# A Minibinder on the Loops of a Cupin Barrel

The target is a Cupin 2 conserved barrel domain-containing protein from Coleophoma, and the starting design is a helical minibinder of 83 residues.

Target sequence: MPTSLPQLNVHITTDSAGTSKFTSPAPVIPPSAPPNPVFQGSYVYCTPPPLSLKNDADLVYYHTAMSKAPLPSFPAAGGSVCTVLDFPPSPEGKGGMLHRTKTLDYIFILEGELELSLDSGEKRVCRKGDIVVQRSAMHAWRNVSATEGARMATVVLGAEEAVEGGVEVGK

Starting design: MDLIEPFKKAESIDEAVQIVMYYVPYEFYNRDGPSLDPNDPPNKFFNRVLDLASKFDDEGNTDLEEFKEKLIELYEEMLEELQ

In silico complex, binder last:
């Protein structure tokens, strides 16, 4: 488990009679699924399509999603999921499987170094402070360190279609 | 090793997909490390499961037992390809 990484602190704002405030109590972020040796996900927030802030509709949706197990991994078109992924040290070089989703992902490397590999054979090691815009890529992520954990934050936006020219797997 | 029982016990489509996402790398990752071939059976399987889930979502289909039956079929196909 990548428990050596900093504890996540999430702060969510709300409205009370026209005044901006923080939610109370502060949200607790449970693991999204049973831990595995490759990575551990923590859900930060999610929104349905369409996004509405009226009457706290987004907060109600988020709290409903958080009260169910397991949480959605990928949003429907027009929705969003914000997740933090922790990758434990990888002495054997283990990573996720090559895959594609119908999503546009904003990915921020918060700790350590993570290798992004594409089906073209291209690879890049992304470091703390790097930003990746992942446009429905056929990809895999891997922690390159045998001794240090790595962390990324993701904001995943559901798309109606994959990138043009992308090939659906399973043909 | 055998994911049939976890798939059968899943109580939602999201849970079933997460079993694939989290446990398939654990069961099969050591074979080749991060494979870059989309046709490698575990990669193909995972992407077929994602496509199935996307189709169910697009169609508004919430039939969990139908999803499980198709998921198990895909999983058994992957296992045969690995033999």
């Amino acid at each position: 488990m990548p428990t050596s990484l900093p504890q996540l602190n999430v702060h969510i704002t709300t409205d009370s009679a026209g005044t901006s405030k923080f939610t109370s109590p502060a949200p607790v972020i449970p693991p999204s699924a049973p831990p595995n040796p490759v990575f551990q996900g923590s859900y930060v927030y999610c929104t349905p399509p369409p996004l509405s802030l009226k009457n706290d509709a987004d907060l109600v949706y988020y709290h409903t999603a958080m009260s169910k197990a397991p949480l959605p991994s990928f949003p429907a078109a027009g929705g969003s999921v914000c997740t933090v992924l922790d990758f434990p040290p990888s002495p054997e070089g283990k990573g996720g499987m090559l895959h594609r989703t119908k999503t546009l992902d904003y990915i921020f490397i918060l700790e350590g170094e993570l290798e992004l590999s594409l089906d073209s054979g291209e690879k890049r090691v992304c470091r703390k402070g790097d930003i990746v815009v992942q446009r429905s890529a056929m990809h895999a992520w891997r922690n390159v360190s045998a001794t240090e954990g790595a962390r990324m934050a993701t904001v995943v936006l559901g798309a109606e279609e994959a990138v043009e020219g992308g090939v659906e797997v399973g043909k | 090793m055998d994911l049939i029982e976890p798939f059968k016990k899943a109580e939602s489509i999201d849970e079933a997909v997460q079993i694939v996402m989290y446990y398939v790398p654990y069961e099969f990752y050591n074979r080749d490390g991060p494979s870059l071939d989309p046709n490698d059976p575990p990669n193909k399987f995972f992407n077929r499961v994602l496509d199935l889930a996307s189709k169910f979502d697009d169609e508004g289909n919430t039939d969990l037992e139908e999803f499980k039956e198709k998921l198990i079929e895909l999983y058994e196909e992957m296992l045969e390809e690995l033999q």

All structures and binding changes here are computed, reflecting a model's assessment of each interface, and none is measured.

The binder lays its second and third helices across a surface made mostly of loops. On helix 2, D14, E15 and Q18 gather around target P70, while V24 and P25 cover target M97. On helix 3, N43 and N47 hydrogen-bond to the target backbone, F46 and L50 flank target H99, and D58 forms a salt bridge with target K102.

Each round mutates the template, the best design so far.

## Round 1: S12→R, Y26→L and P34→R

Together, S12→R, Y26→L and P34→R leave predicted affinity about as it is. In the binder's loops, R12 gains a hydrogen bond to the backbone of target A69 and rests on target P70, while R34 gives up the proline's faint contact with target G95 and G96. On helix 2, leucine meets target P37 as tyrosine does. The added contacts bring no net advantage, and the starting design remains the template.

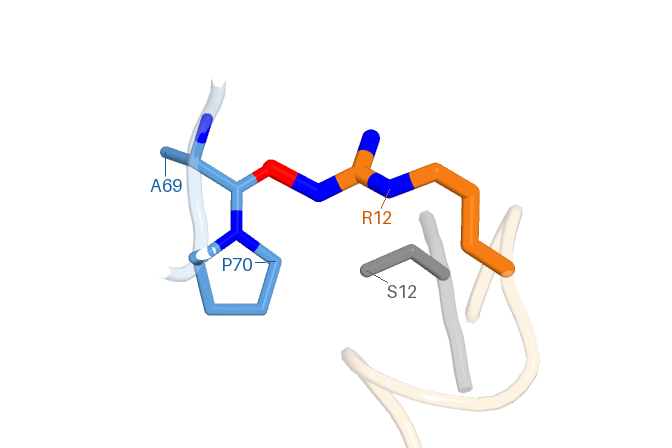
S12→R beside target A69 and P70, with the old side chain in gray, the new in orange and target residues in blue. Each close-up shows one of several predicted models, with close polar atoms joined by dashes; the discussion ignores those that don't recur across predictions.

## Round 2: P25→R

The binder bearing P25→R is predicted to stick to the target worse than the template. The proline in helix 2 lies against target M97, whereas the mutant cannot be placed reliably. A long, charged side chain probably suits this close, nonpolar contact poorly, and proline stays.

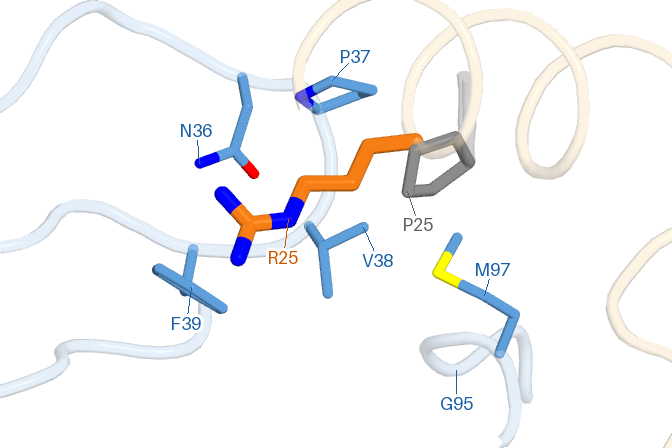
P25→R with target N36, P37, V38, F39, G95 and M97.

## Round 3: A53→K

If we introduce A53→K, we see tighter modelled binding. The alanine on helix 3 has no lasting contact, but lysine just reaches target S73 and F74, and binder D57 settles against target A76. The gain may come from engaging more of this end of the helix. K53 enters the template.

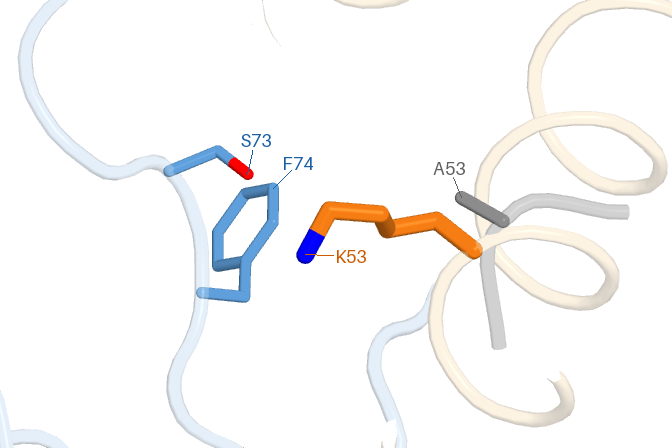
A53→K with target S73 and F74.

## Round 4: Q18→W, L36→D and D58→V

The combination of Q18→W, L36→D and D58→V weakens predicted affinity. In the template, these positions meet target P70, S117 and K102, respectively; the mutant's placement is uncertain. Valine cannot keep the salt bridge, but the bulky tryptophan or the new charge in the loop could also be responsible. None is kept.

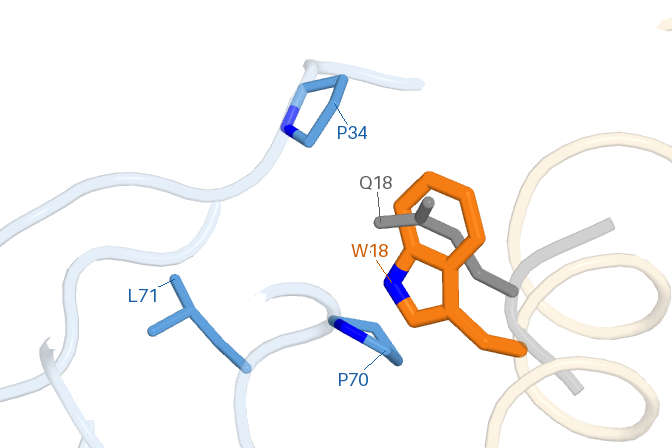
Q18→W with target P34, P70 and L71.

## Round 5: Y26→I

The binder bearing Y26→I is expected to hold the target about as well as the template. Isoleucine rests on target P37, like tyrosine and the earlier leucine, suggesting that this helix 2 contact needs no aromatic ring. The template keeps Y26.

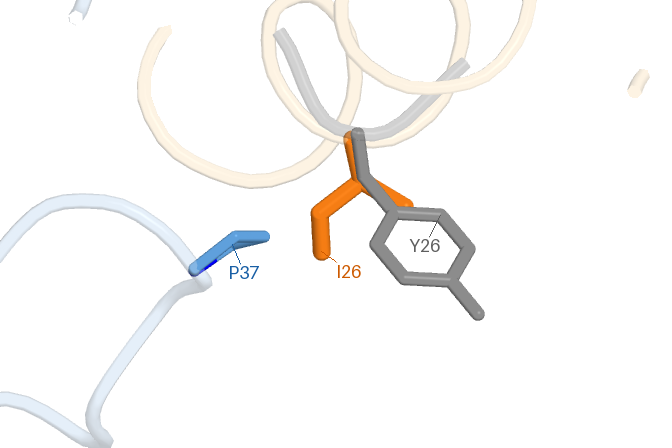
Y26→I with target P37.

## Round 6: M21→R, P42→A and F46→E

With M21→R, P42→A and F46→E, we see far looser computed binding. In the template, M21 lies on target F74, P42 grazes target M97, and F46 covers target M97 and H99. The mutant has no dependable binding geometry and is dropped. Placing two charges on largely nonpolar contacts is a plausible cause, though the mutations' effects cannot be separated.

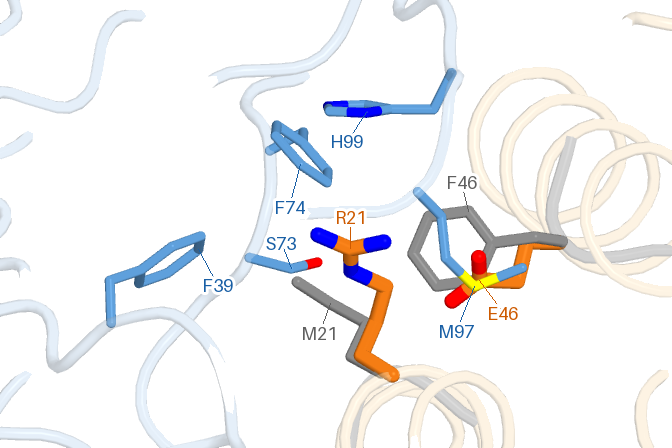
M21→R and F46→E, overlaid on the template's pose, with target F39, S73, F74, M97 and H99.

## Round 7: V17→W, P34→M and F46→Q

Combining V17→W, P34→M and F46→Q greatly weakens predicted affinity. The template's V17 brushes target S73 and its P34 lies against target G95, but the mutant's contacts cannot be assigned with confidence. A second large loss involving F46 suggests that its ring matters over target M97 and H99, although crowding by tryptophan is also possible. The template stands.

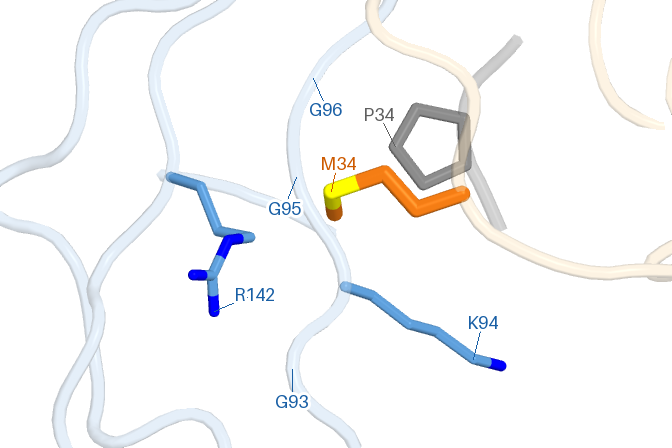
P34→M, overlaid on the template's pose, with target G93, K94, G95, G96 and R142.

## Round 8: M21→E

The binder bearing M21→E sticks about as well as the template in the model. This helix 2 position trades packing against target F74 for a hydrogen bond to target S73, perhaps an even exchange. It can therefore accommodate at least a negative charge, but M21 is retained.

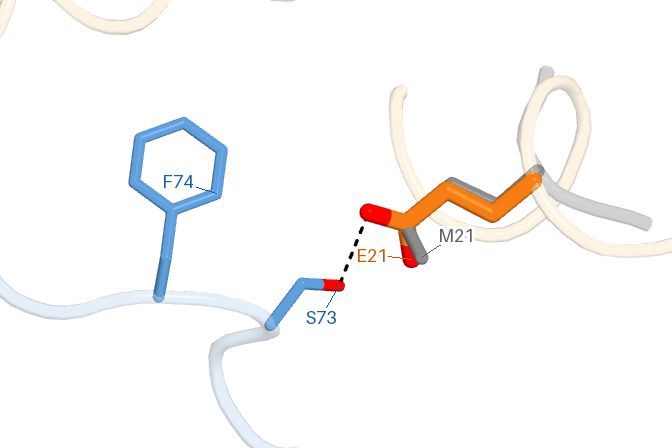
M21→E with target S73 and F74.

## Round 9: D14→I

If we introduce D14→I, predicted binding holds steady. The aspartate skims target P70, P72 and S73, whereas isoleucine meets target V169 as the binder shifts. Binder E15 and Q18 leave target P70, and binder V24 leaves target M97; meanwhile, binder M21 gains a backbone hydrogen bond to target M97. Gains and losses appear to cancel, and the mutation is not adopted.

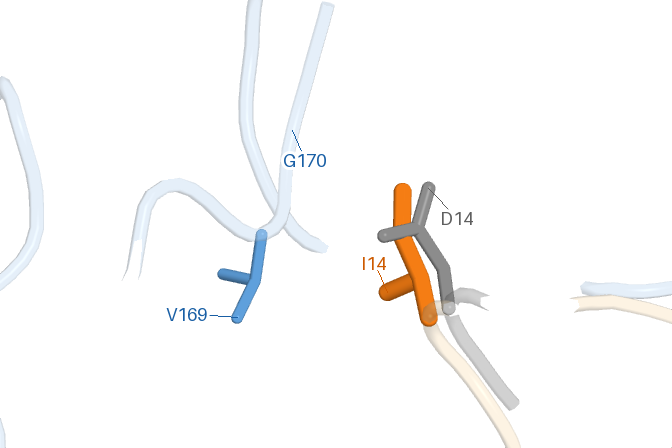
D14→I with target V169 and G170, the old binder overlaid on the new pose.

## Round 10: V17→A

V17→A leaves computed affinity essentially unchanged. The shorter side chain loses a glancing contact with target S73, and binder E15 and D57 part from target P70 and A76, respectively. These contacts seem to contribute little here. V17 stays.

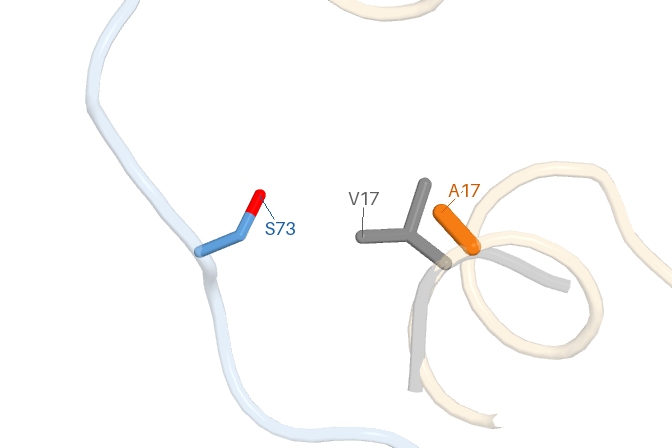
V17→A with target S73.

## Round 11: P25→A, F28→H and Y29→M

The binder bearing P25→A, F28→H and Y29→M is predicted to stick far better than the template. A25 keeps the contact with target M97 and adds target N36 and P37. H28 reaches target M97, where phenylalanine has no stable partner. Y29 only grazes target K94 in the template, but M29 rests on target P37 and V38. The backbones of binder M29 and R31 both hydrogen-bond to target K94, and binder K53 bonds to the backbone of target F74.

Removing proline may relax helix 2, and flexible methionine may fit the loops more closely, but no single mutation can take the credit. All three enter the template.

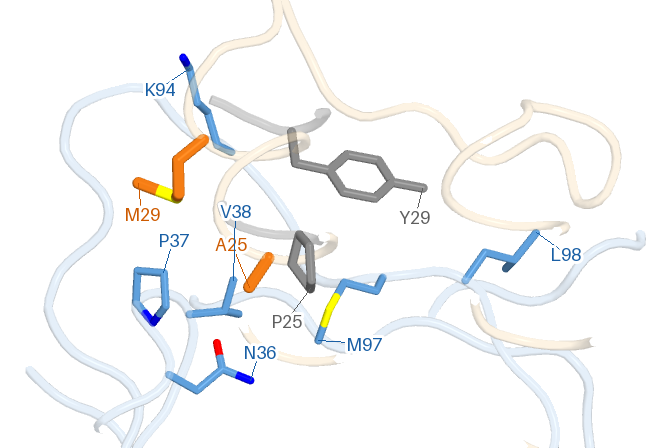
Y29→M and P25→A with target N36, P37, V38, K94, M97 and L98.

## Round 12: F45→L

If we introduce F45→L, we see tighter predicted binding. Neither side chain at this helix 3 position makes lasting contact with the target. Elsewhere, binder D14 gains hydrogen bonds to target S73 and binder N43 settles on target L98, while binder A25 leaves target P37. The effect is presumably indirect, perhaps through the packing of the binder's own helices. L45 is carried forward.

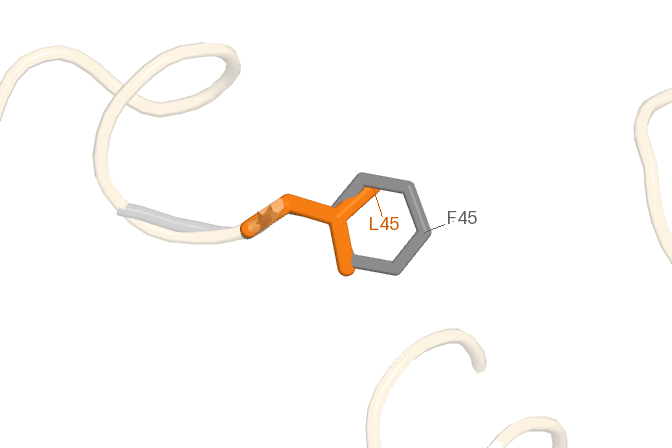
F45→L, with no target residue near enough to be drawn.

## Round 13: E77→L

E77→L leaves modelled affinity about where it is. Neither residue engages the target from helix 4, and the loss of packing between binder N43 and target L98 has no evident cost. The template keeps E77.

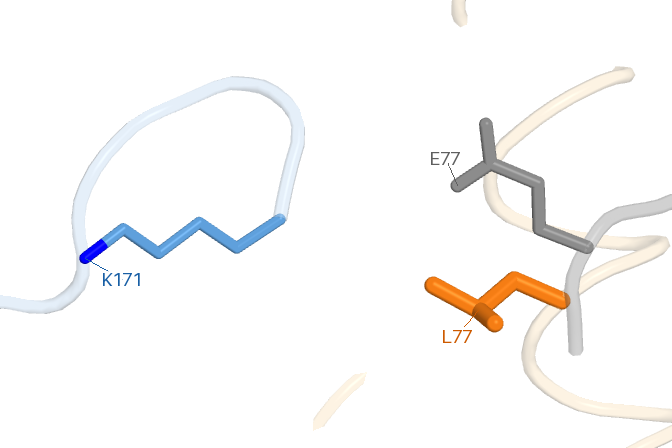
E77→L with target K171.

## Round 14: D51→E

The binder bearing D51→E is expected to hold the target less well than the template. The longer side chain on helix 3 moves from target V169 to V167, and binder P38 loses contact with target M138. Since the charge is conserved, the extra length is the likely problem. D51 stays.

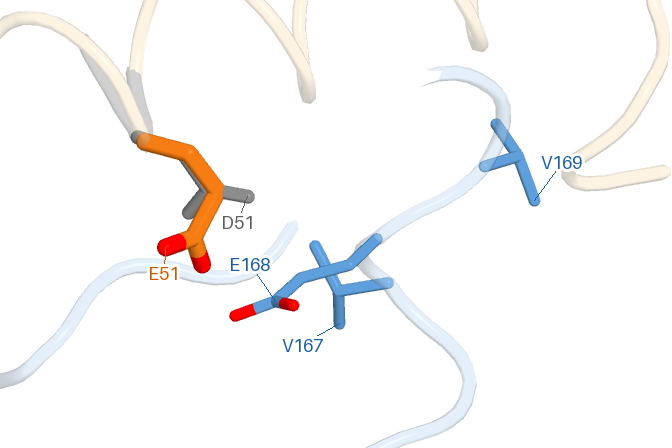
D51→E with target V167, E168 and V169.

## Round 15: D37→P, P38→D and L50→A

With D37→P, P38→D and L50→A, we see much looser predicted binding. In the template's loop, D37 brushes target L98 and P38 nestles against target L98 and M138; on helix 3, L50 spans target F74, H99 and T101. No reliable complex emerges for the mutant, which is set aside. Moving the proline may distort the loop, and alanine may leave a cavity, but their shares are unknown.

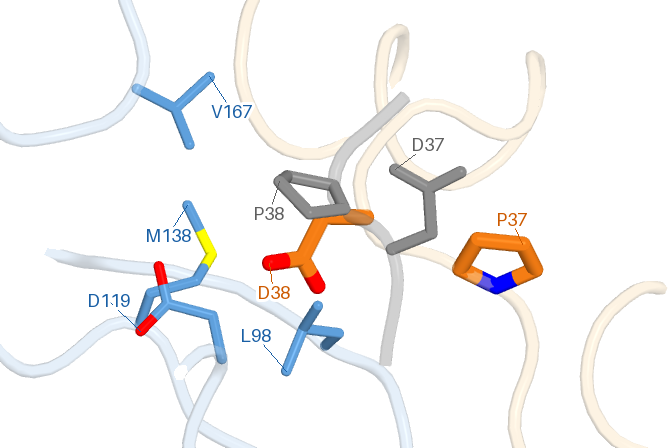
P38→D and D37→P, overlaid on the template's pose, with target L98, D119, M138 and V167.

## Round 16: D57→E

D57→E sharply weakens predicted affinity. The aspartate on helix 3 sits against target A76, and the glutamate variant cannot be positioned with confidence. There may be little room for another methylene group, though this modest contact does not explain so large a loss. D57 is retained.

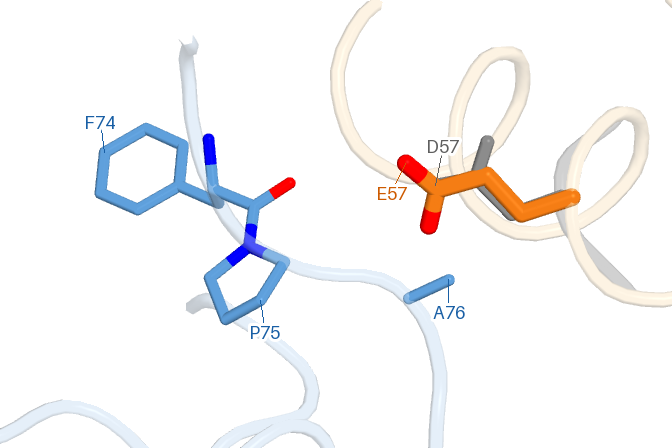
D57→E, overlaid on the template's pose, with target F74, P75 and A76.

## The design with P25→A, F28→H, Y29→M, F45→L and A53→K

The best design is the template from round 12. It has a confidently modelled interface and is predicted to bind far better than the starting design.

Final sequence: MDLIEPFKKAESIDEAVQIVMYYVAYEHMNRDGPSLDPNDPPNKLFNRVLDLKSKFDDEGNTDLEEFKEKLIELYEEMLEELQ

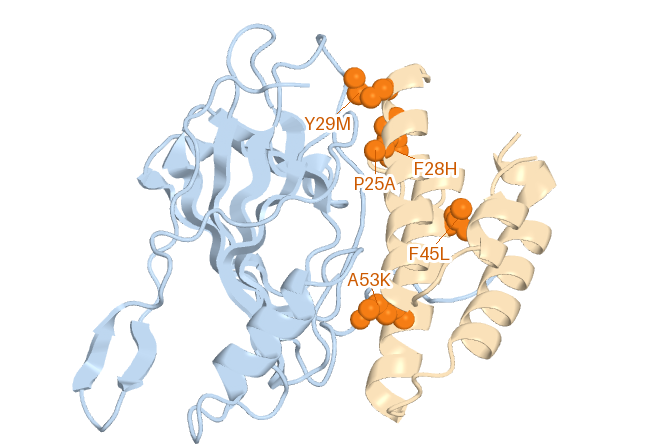
The whole final complex, with the target in pale blue, the binder in pale orange and the mutated side chains as orange spheres.

## What the target asks of a binder

The predictions favor an interface centered on the target loop from M97 to T101. Binder F46, L50 and P38 supply nonpolar surface, while the amides of N43 and N47 hydrogen-bond to its backbone. Every variant replacing F46, L50 or P38 fares far worse, although always alongside other mutations; the asparagines are untested.

On helix 2, the favored combination is a small A25, an H28 that covers target M97 and bonds to the backbone of target G96, and a flexible M29 among target P37, P91 and K94. Position 26 accepts aromatic or aliphatic side chains. On helix 3, the predictions favor leucine at 45, away from the interface, and a lysine at 53 that reaches the backbone of target F74. Binder D58 keeps its salt bridge to target K102.

The changes to avoid, by these predictions, are arginine at 25, polar or truncated replacements for the central nonpolar residues, and glutamate in place of the short aspartates at 51 and 57, where keeping the charge is not enough.